The binder covers a mixed surface of helix, strands and loops, where aromatic side chains lie among acidic and basic ones. The target is a bacterial protein often found in Actinomycetes clustered with signal peptidase and/or RNaseHII, or possibly one domain of it.

Target sequence: MSAEDLEKYETEMELSLYREYKDIVGQFSYVVETERRFYLANSVEMMPRNTDGEVYFELRLADAWVWDMYRPARFVKQVRVVTFKDVNIEEVEKPELRLPE

Starting antibody Fv: VH: EVQLLESGGGLVQPGGSLRLSCAASGFSSRLDSDSWVRQAPGKGLEWVSSISRILDKTYYADSVKGRFTISRDNSKNTLYLQMNSLRAEDTAVYYCARARRDPDRNRSGIKVWGQGTTVTVSS VL: QAVLTQPASLSASPGASASLTCTLRSGFIVIAYDIYWYQQKPGSPPQYLLRYDSDSDKQQGSGVPSRFSGSKDASANAGILLISGLQSEDEADYYCMIRQNRYFVFGGGTKLTVL

All structures and outcomes described here are computed predictions, unverified by measurement. Binder residues carry a VH or VL prefix, and unprefixed residues belong to the target. Numbering runs sequentially along each chain and follows no antibody scheme. Each mutant is made from and compared with the current lead, initially the starting design.

In the mutant with VH F27Y and VH R101V, the predicted interaction with the target is weakened. The mutations add a hydroxyl in CDR-H1 and remove a charge from CDR-H3. Neither design can be placed reliably on the target, so contacts offer no explanation.

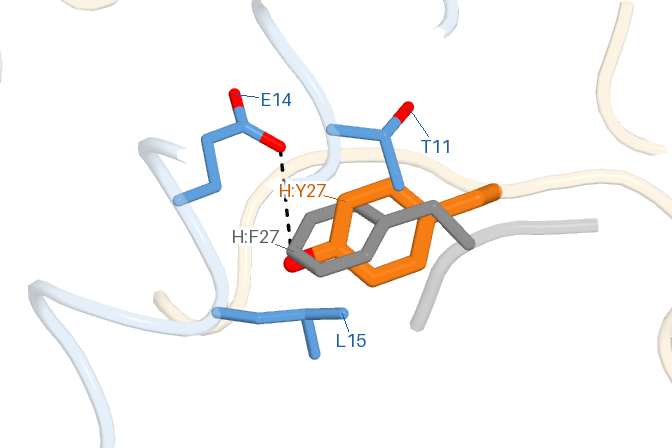
VH F27Y with Thr11, Glu14 and Leu15, showing the old side chain in gray, the new one in orange and target residues in blue. These views use one predicted model apiece and draw its polar contacts as dashes; the discussion ignores those that don't recur across predictions.

VH L31T with VH N106Y yields a binder expected to grip about as firmly as the current lead, which stays. VH Thr31 in CDR-H1 rests against Trp67. VH Tyr106 in CDR-H3 hydrogen-bonds to Glu33, lies against Arg36, Arg37 and Phe38, and pairs backbones with Glu35. The starting pose is too uncertain to tell which contacts are new.

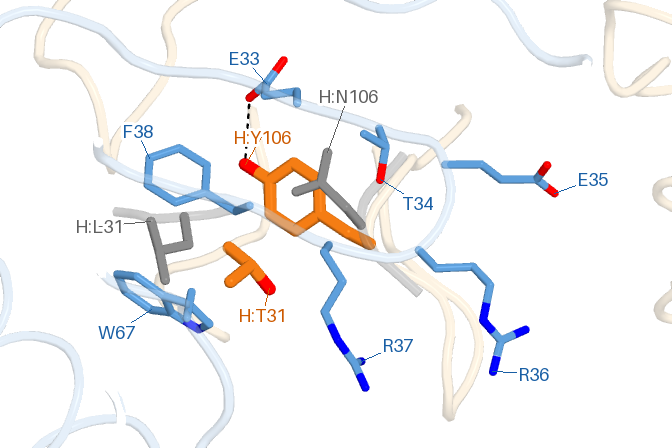
VH N106Y and VH L31T with the stretch from Glu33 to Phe38, and Trp67.

What VH R105G with VH N106F does to predicted binding is reduce it. Glycine removes a charge and may loosen CDR-H3, but without a dependable pose, or either mutation made alone, the cause remains open.

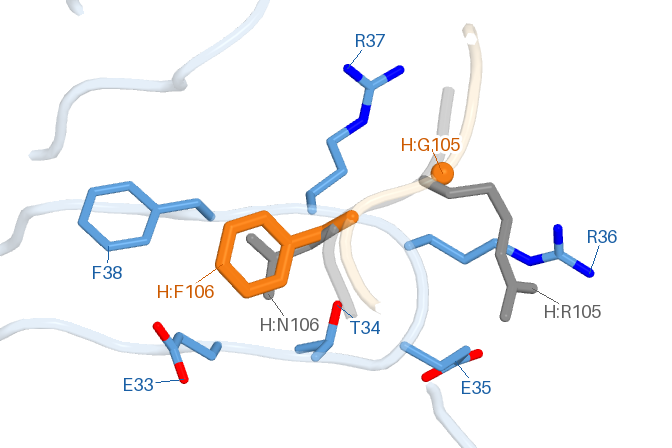
VH N106F and VH R105G with target residues Glu33 through Phe38.

In terms of modelled binding, VH R30L with VH I54F is about on par with the current lead, and neither is kept. VH Leu30 in CDR-H1 meets Leu15, Tyr18 and Trp67, while VH Phe54 in CDR-H2 sits among Tyr21, Phe38 and Trp67. These plausible hydrophobic pairings bring no net advantage.

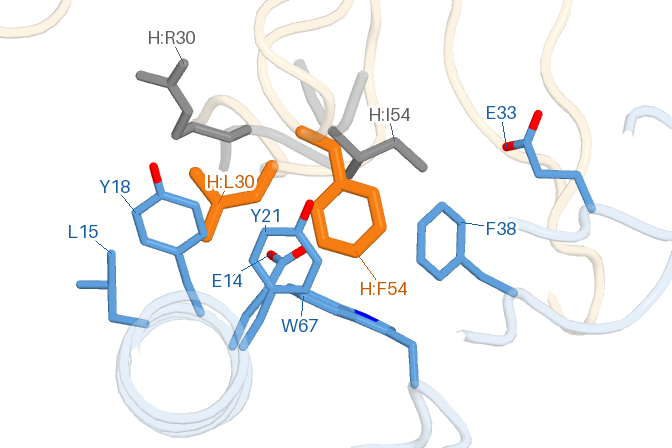
VH I54F and VH R30L with Leu15, Tyr18, Tyr21, Phe38 and Trp67.

VL D53E is predicted to be affinity-reducing. This CDR-L2 mutation keeps the negative charge and adds a methylene, which suggests that reach matters here, although there is no trustworthy pose to confirm it.

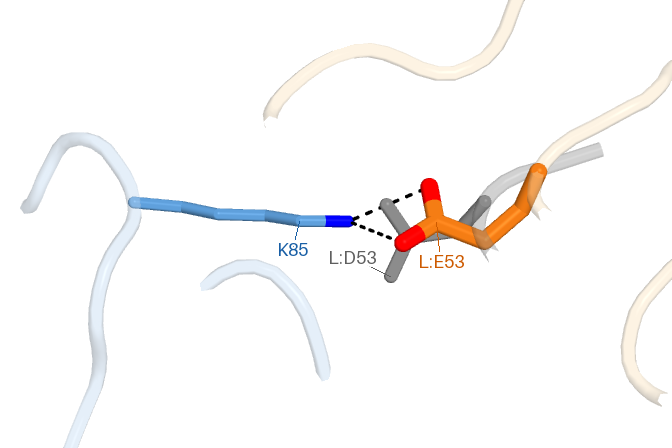
VL D53E with Lys85 of the target.

In the VH R101L mutant, the computed interaction is weakened. Its placement is again uncertain. Both mutants that put an aliphatic residue at this CDR-H3 position fare worse, so the arginine's charge or length may be useful.

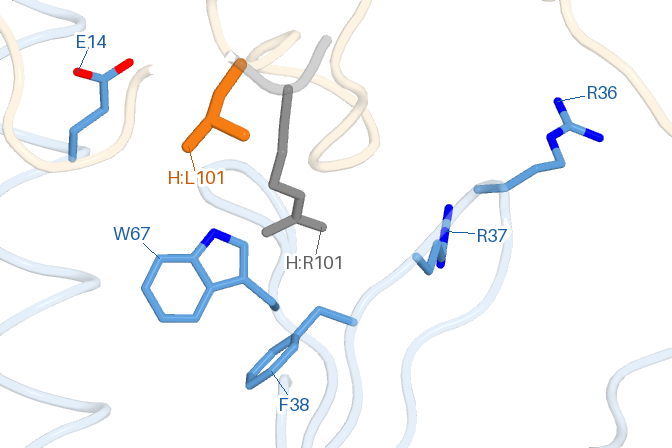
VH R101L with Glu14, Arg36, Arg37, Phe38 and Trp67.

VL R102N yields a binder predicted to grip more firmly, and it becomes the current lead. The complex now has a defined pose, in which VL Asn102 of CDR-L3 hydrogen-bonds to Glu90. Arginine might seem the natural partner for a glutamate, but a compact amide may fit this space better.

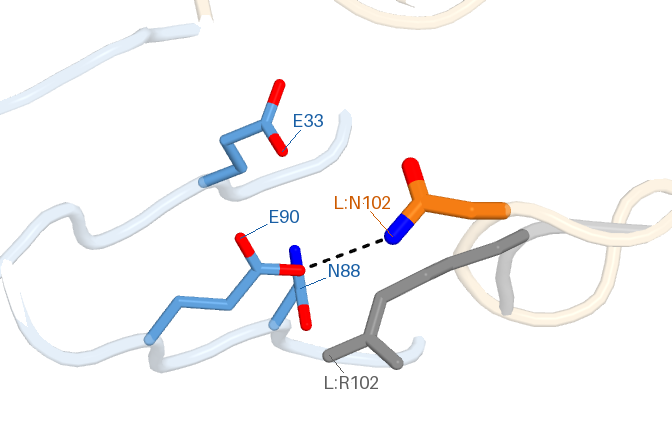
VL R102N with Glu33, Asn88 and Glu90.

The effect of VL N101R on modelled binding is to improve it, and the mutation is carried forward. The old CDR-L3 asparagine only grazes Asp86, Val87 and Asn88, whereas VL Arg101 makes a backbone hydrogen bond to Asp86. VL Ala32 also pairs backbones with Asp86, while VH Asn106 loses its backbone bond with Arg36. The benefit may come from better seating of VL against the Asp86 loop.

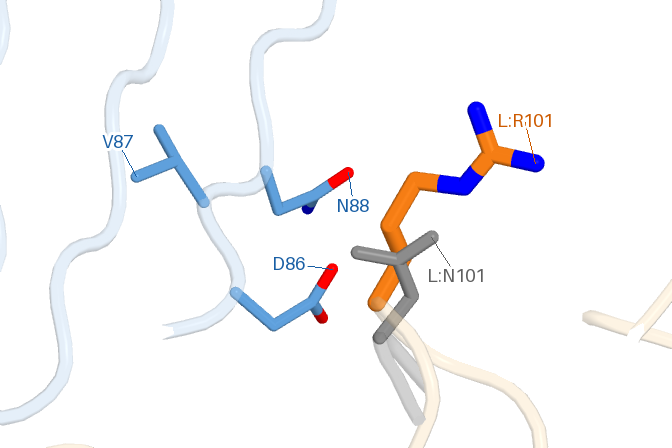
VL N101R with Asp86, Val87 and Asn88.

For predicted binding, VH R30M with VL D53Q makes the binder inferior to the current lead. VH Met30 keeps the arginine's contact with Tyr18 and adds Trp67, but loses a backbone hydrogen bond to Glu14. VL Gln53 trades a salt bridge with Lys85 for a hydrogen bond, and VL Ala32 and VL Tyr33 lose contacts with Asp86. Together with VL D53E, this suggests a preference for a short acid, though the methionine may share the blame.

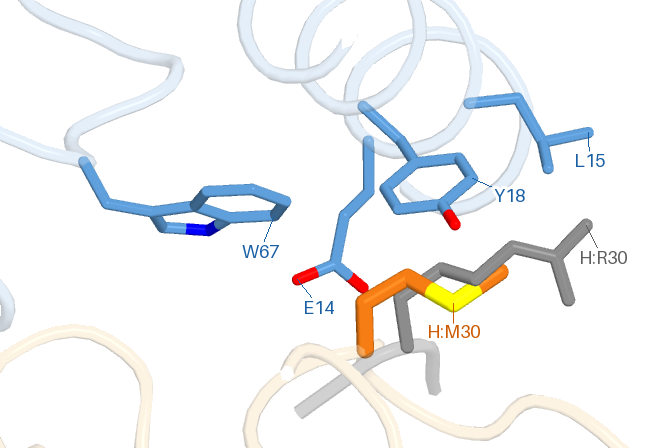
VH R30M with Glu14, Leu15, Tyr18 and Trp67.

The pairing of VH N106L and VL N102E is computed to be affinity-reducing. VH Leu106 still lies against Arg36, Arg37 and Phe38 but gives up the asparagine's hydrogen bonds to Glu33 and the Thr34 backbone. VL Glu102 bonds to Asn88 in place of Glu90 and brings negative charge close to Glu33 and Glu90. Repulsion is a plausible cause, though the mutations are not separated.

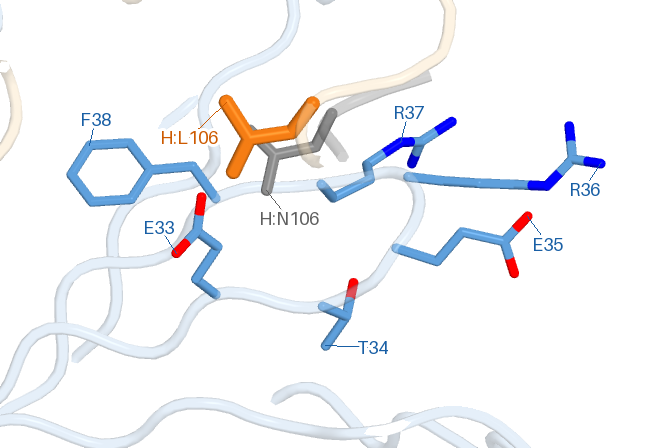
VH N106L with the segment from Glu33 to Phe38.

In the VH I54L mutant, the predicted interaction is strengthened, making it the current lead. Leucine touches Tyr21, Phe38 and Trp67 as isoleucine does, and adds a backbone hydrogen bond to Tyr21. Nearby, VH Ser52 bonds to Glu90 and VH Arg53 engages Glu33 and Phe38, although other contacts lapse, including the salt bridge from VH Lys57 to Glu90. Moving the side-chain branch away from the backbone may let CDR-H2 settle better.

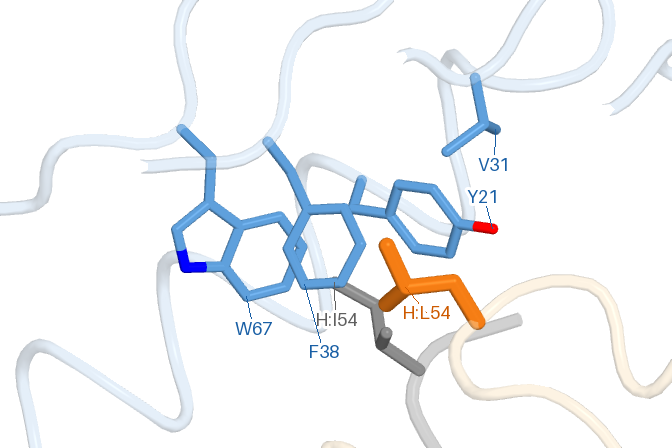
VH I54L with Tyr21, Val31, Phe38 and Trp67.

VH N106F with VL Q100H yields a binder expected to hold the target more firmly, and both are kept. VH Phe106 gives up the hydrogen bond to Thr34, retains the backbone bond with Glu35, and extends its packing to Glu33 and Trp67. In CDR-L3, VL His100 hydrogen-bonds to Asp86, which the glutamine scarcely reaches. Either mutation could supply the gain. The earlier setback involving VH N106F may therefore reflect the accompanying glycine or the different background.

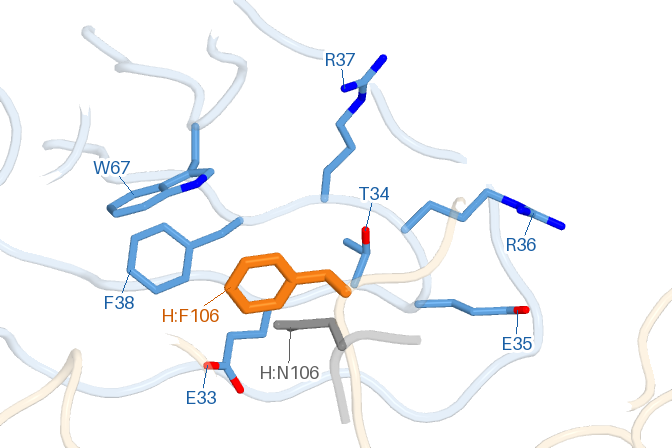
VH N106F with Glu33 through Phe38, and Trp67.

What VL I31R does to predicted binding is essentially nothing, so the current lead stands. Like the isoleucine, this CDR-L1 arginine leans on Phe84, and it adds a salt bridge with Glu54. The cost of desolvating and ordering a long charged side chain may cancel that attraction.

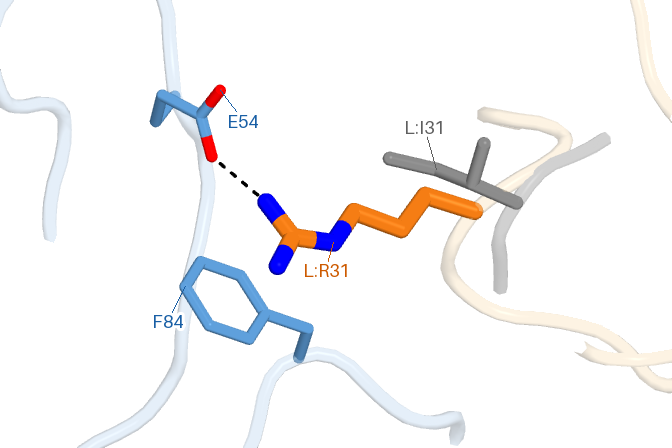
VL I31R with Glu54 and Phe84.

In modelled binding, VH R105Q with VH R107Y is roughly level with the current lead and is not adopted. In CDR-H3, VH Gln105 replaces a salt bridge to Glu35 with a hydrogen bond. VH Tyr107 exchanges salt bridges to Glu33 and Asp86 for broader packing and hydrogen bonds to Asp86 and the Asn88 backbone, while VL His100 loses its bond to Asp86. Neutral contacts apparently can stand in for charge here.

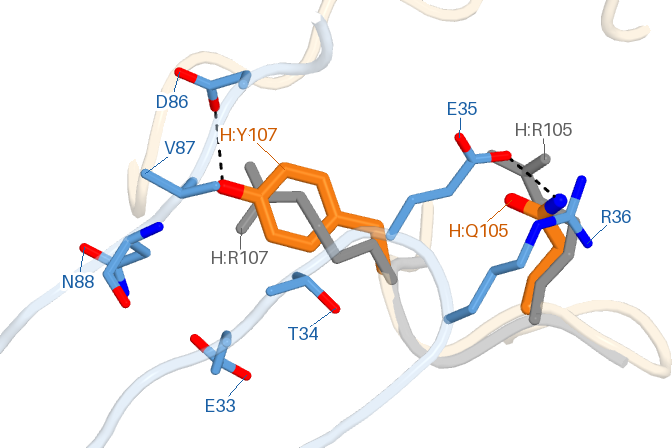
VH R107Y and VH R105Q with Glu33, Thr34, Glu35, Asp86 and Asn88.

VH R30L alone is predicted to be about affinity-neutral and is left out. Leucine keeps the arginine's contact with Tyr18 and reaches Leu15, while VH Asp56 loses a salt bridge with Lys22. Extra hydrophobic contact on this helix seems to bring little net return.

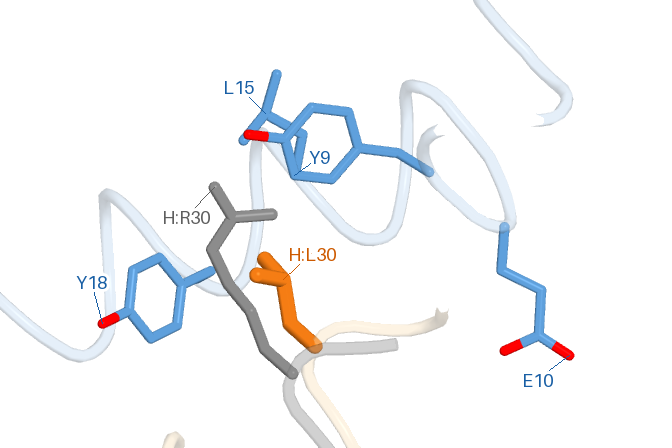
VH R30L with Tyr9, Glu10, Leu15 and Tyr18.

In the VH L55R mutant, the computed interaction is essentially preserved, and the current lead is unchanged. The CDR-H2 arginine covers Val31 and Phe38 as leucine does and forms a salt bridge with Glu90. However, VH Lys57 loses its own bridge to Glu90, and the bonds from VH Leu54 to Tyr21 and VH Asp56 to Lys22 disappear. The gain and the losses probably offset each other.

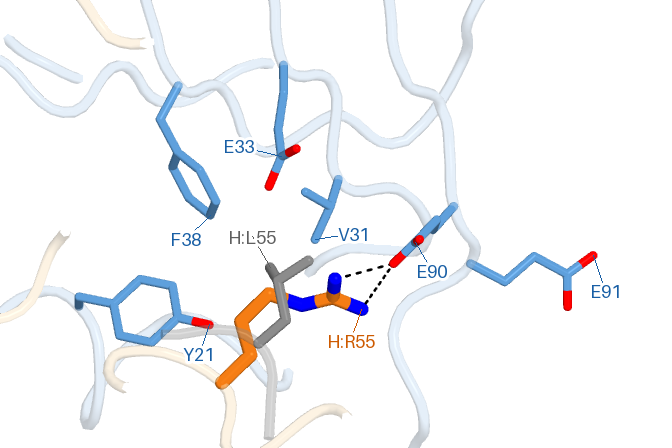
VH L55R with Tyr21, Val31, Phe38 and Glu90.

VH L54V yields a binder predicted to grip less firmly than the current lead. Valine retains the contacts with Tyr21, Phe38 and Trp67, including the backbone hydrogen bond, but no longer reaches Tyr18. VL His100 also loses its bond to Asp86. A shorter side chain, branched near the backbone like isoleucine, probably fills this aromatic patch less well.

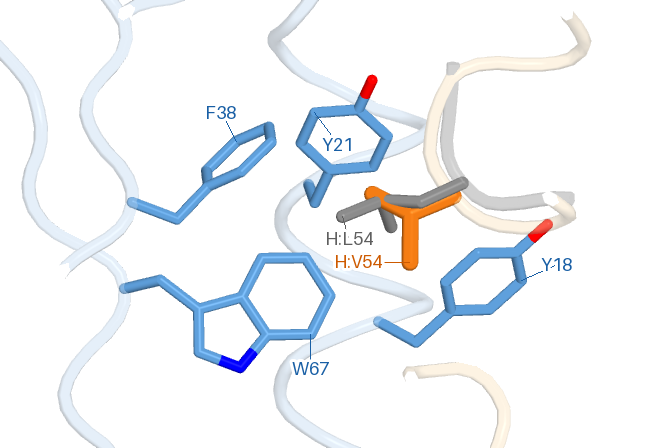
VH L54V with Tyr18, Tyr21, Phe38 and Trp67.

The best design overall carries VH I54L, VH N106F, VL Q100H, VL N101R and VL R102N. It ranks far above the start in predicted binding, and its interface is modelled with confidence.

Its sequence: VH: EVQLLESGGGLVQPGGSLRLSCAASGFSSRLDSDSWVRQAPGKGLEWVSSISRLLDKTYYADSVKGRFTISRDNSKNTLYLQMNSLRAEDTAVYYCARARRDPDRFRSGIKVWGQGTTVTVSS VL: QAVLTQPASLSASPGASASLTCTLRSGFIVIAYDIYWYQQKPGSPPQYLLRYDSDSDKQQGSGVPSRFSGSKDASANAGILLISGLQSEDEADYYCMIRHRNYFVFGGGTKLTVL

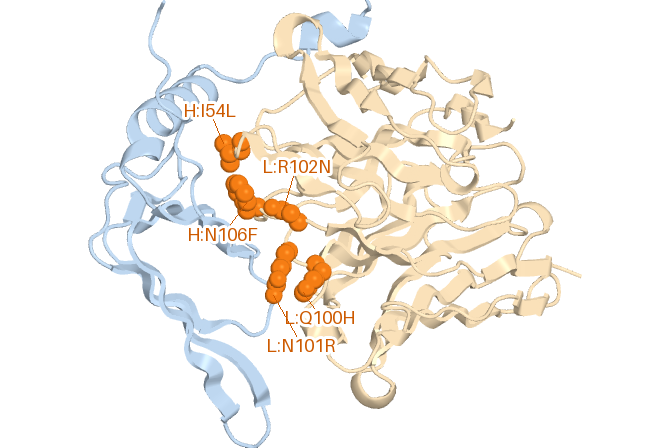
The whole final complex, with the target in pale blue, the binder in pale orange and side chains that differ from the start as orange spheres.

The predictions favor well-fitted hydrophobic cover for the patch formed by Tyr18, Tyr21, Phe38 and Trp67. At VH position 54, leucine outperforms isoleucine and valine, while phenylalanine shows no advantage in a paired mutant. VH Phe106 links this patch to the Glu35 loop, though its benefit is seen only alongside VL His100.

Around Asp86 and Glu90, the predictions favor hydrogen bonding from CDR-L3, through VL His100, VL Arg101 and a small neutral amide in VL Asn102. Lys85 appears best served by the short acid of VL Asp53. VH Arg105 and VH Arg107 pair with target acids, but glutamine and tyrosine together do about as well.

The changes to avoid are lengthening VL Asp53 and making VH Arg101 aliphatic. On the weaker evidence of paired mutations, so are neutralizing VL Asp53, putting glycine at VH position 105, and placing an acid at VL position 102 beside Glu33 and Glu90. Extra salt bridges from VL position 31 or VH position 55 bring no predicted gain.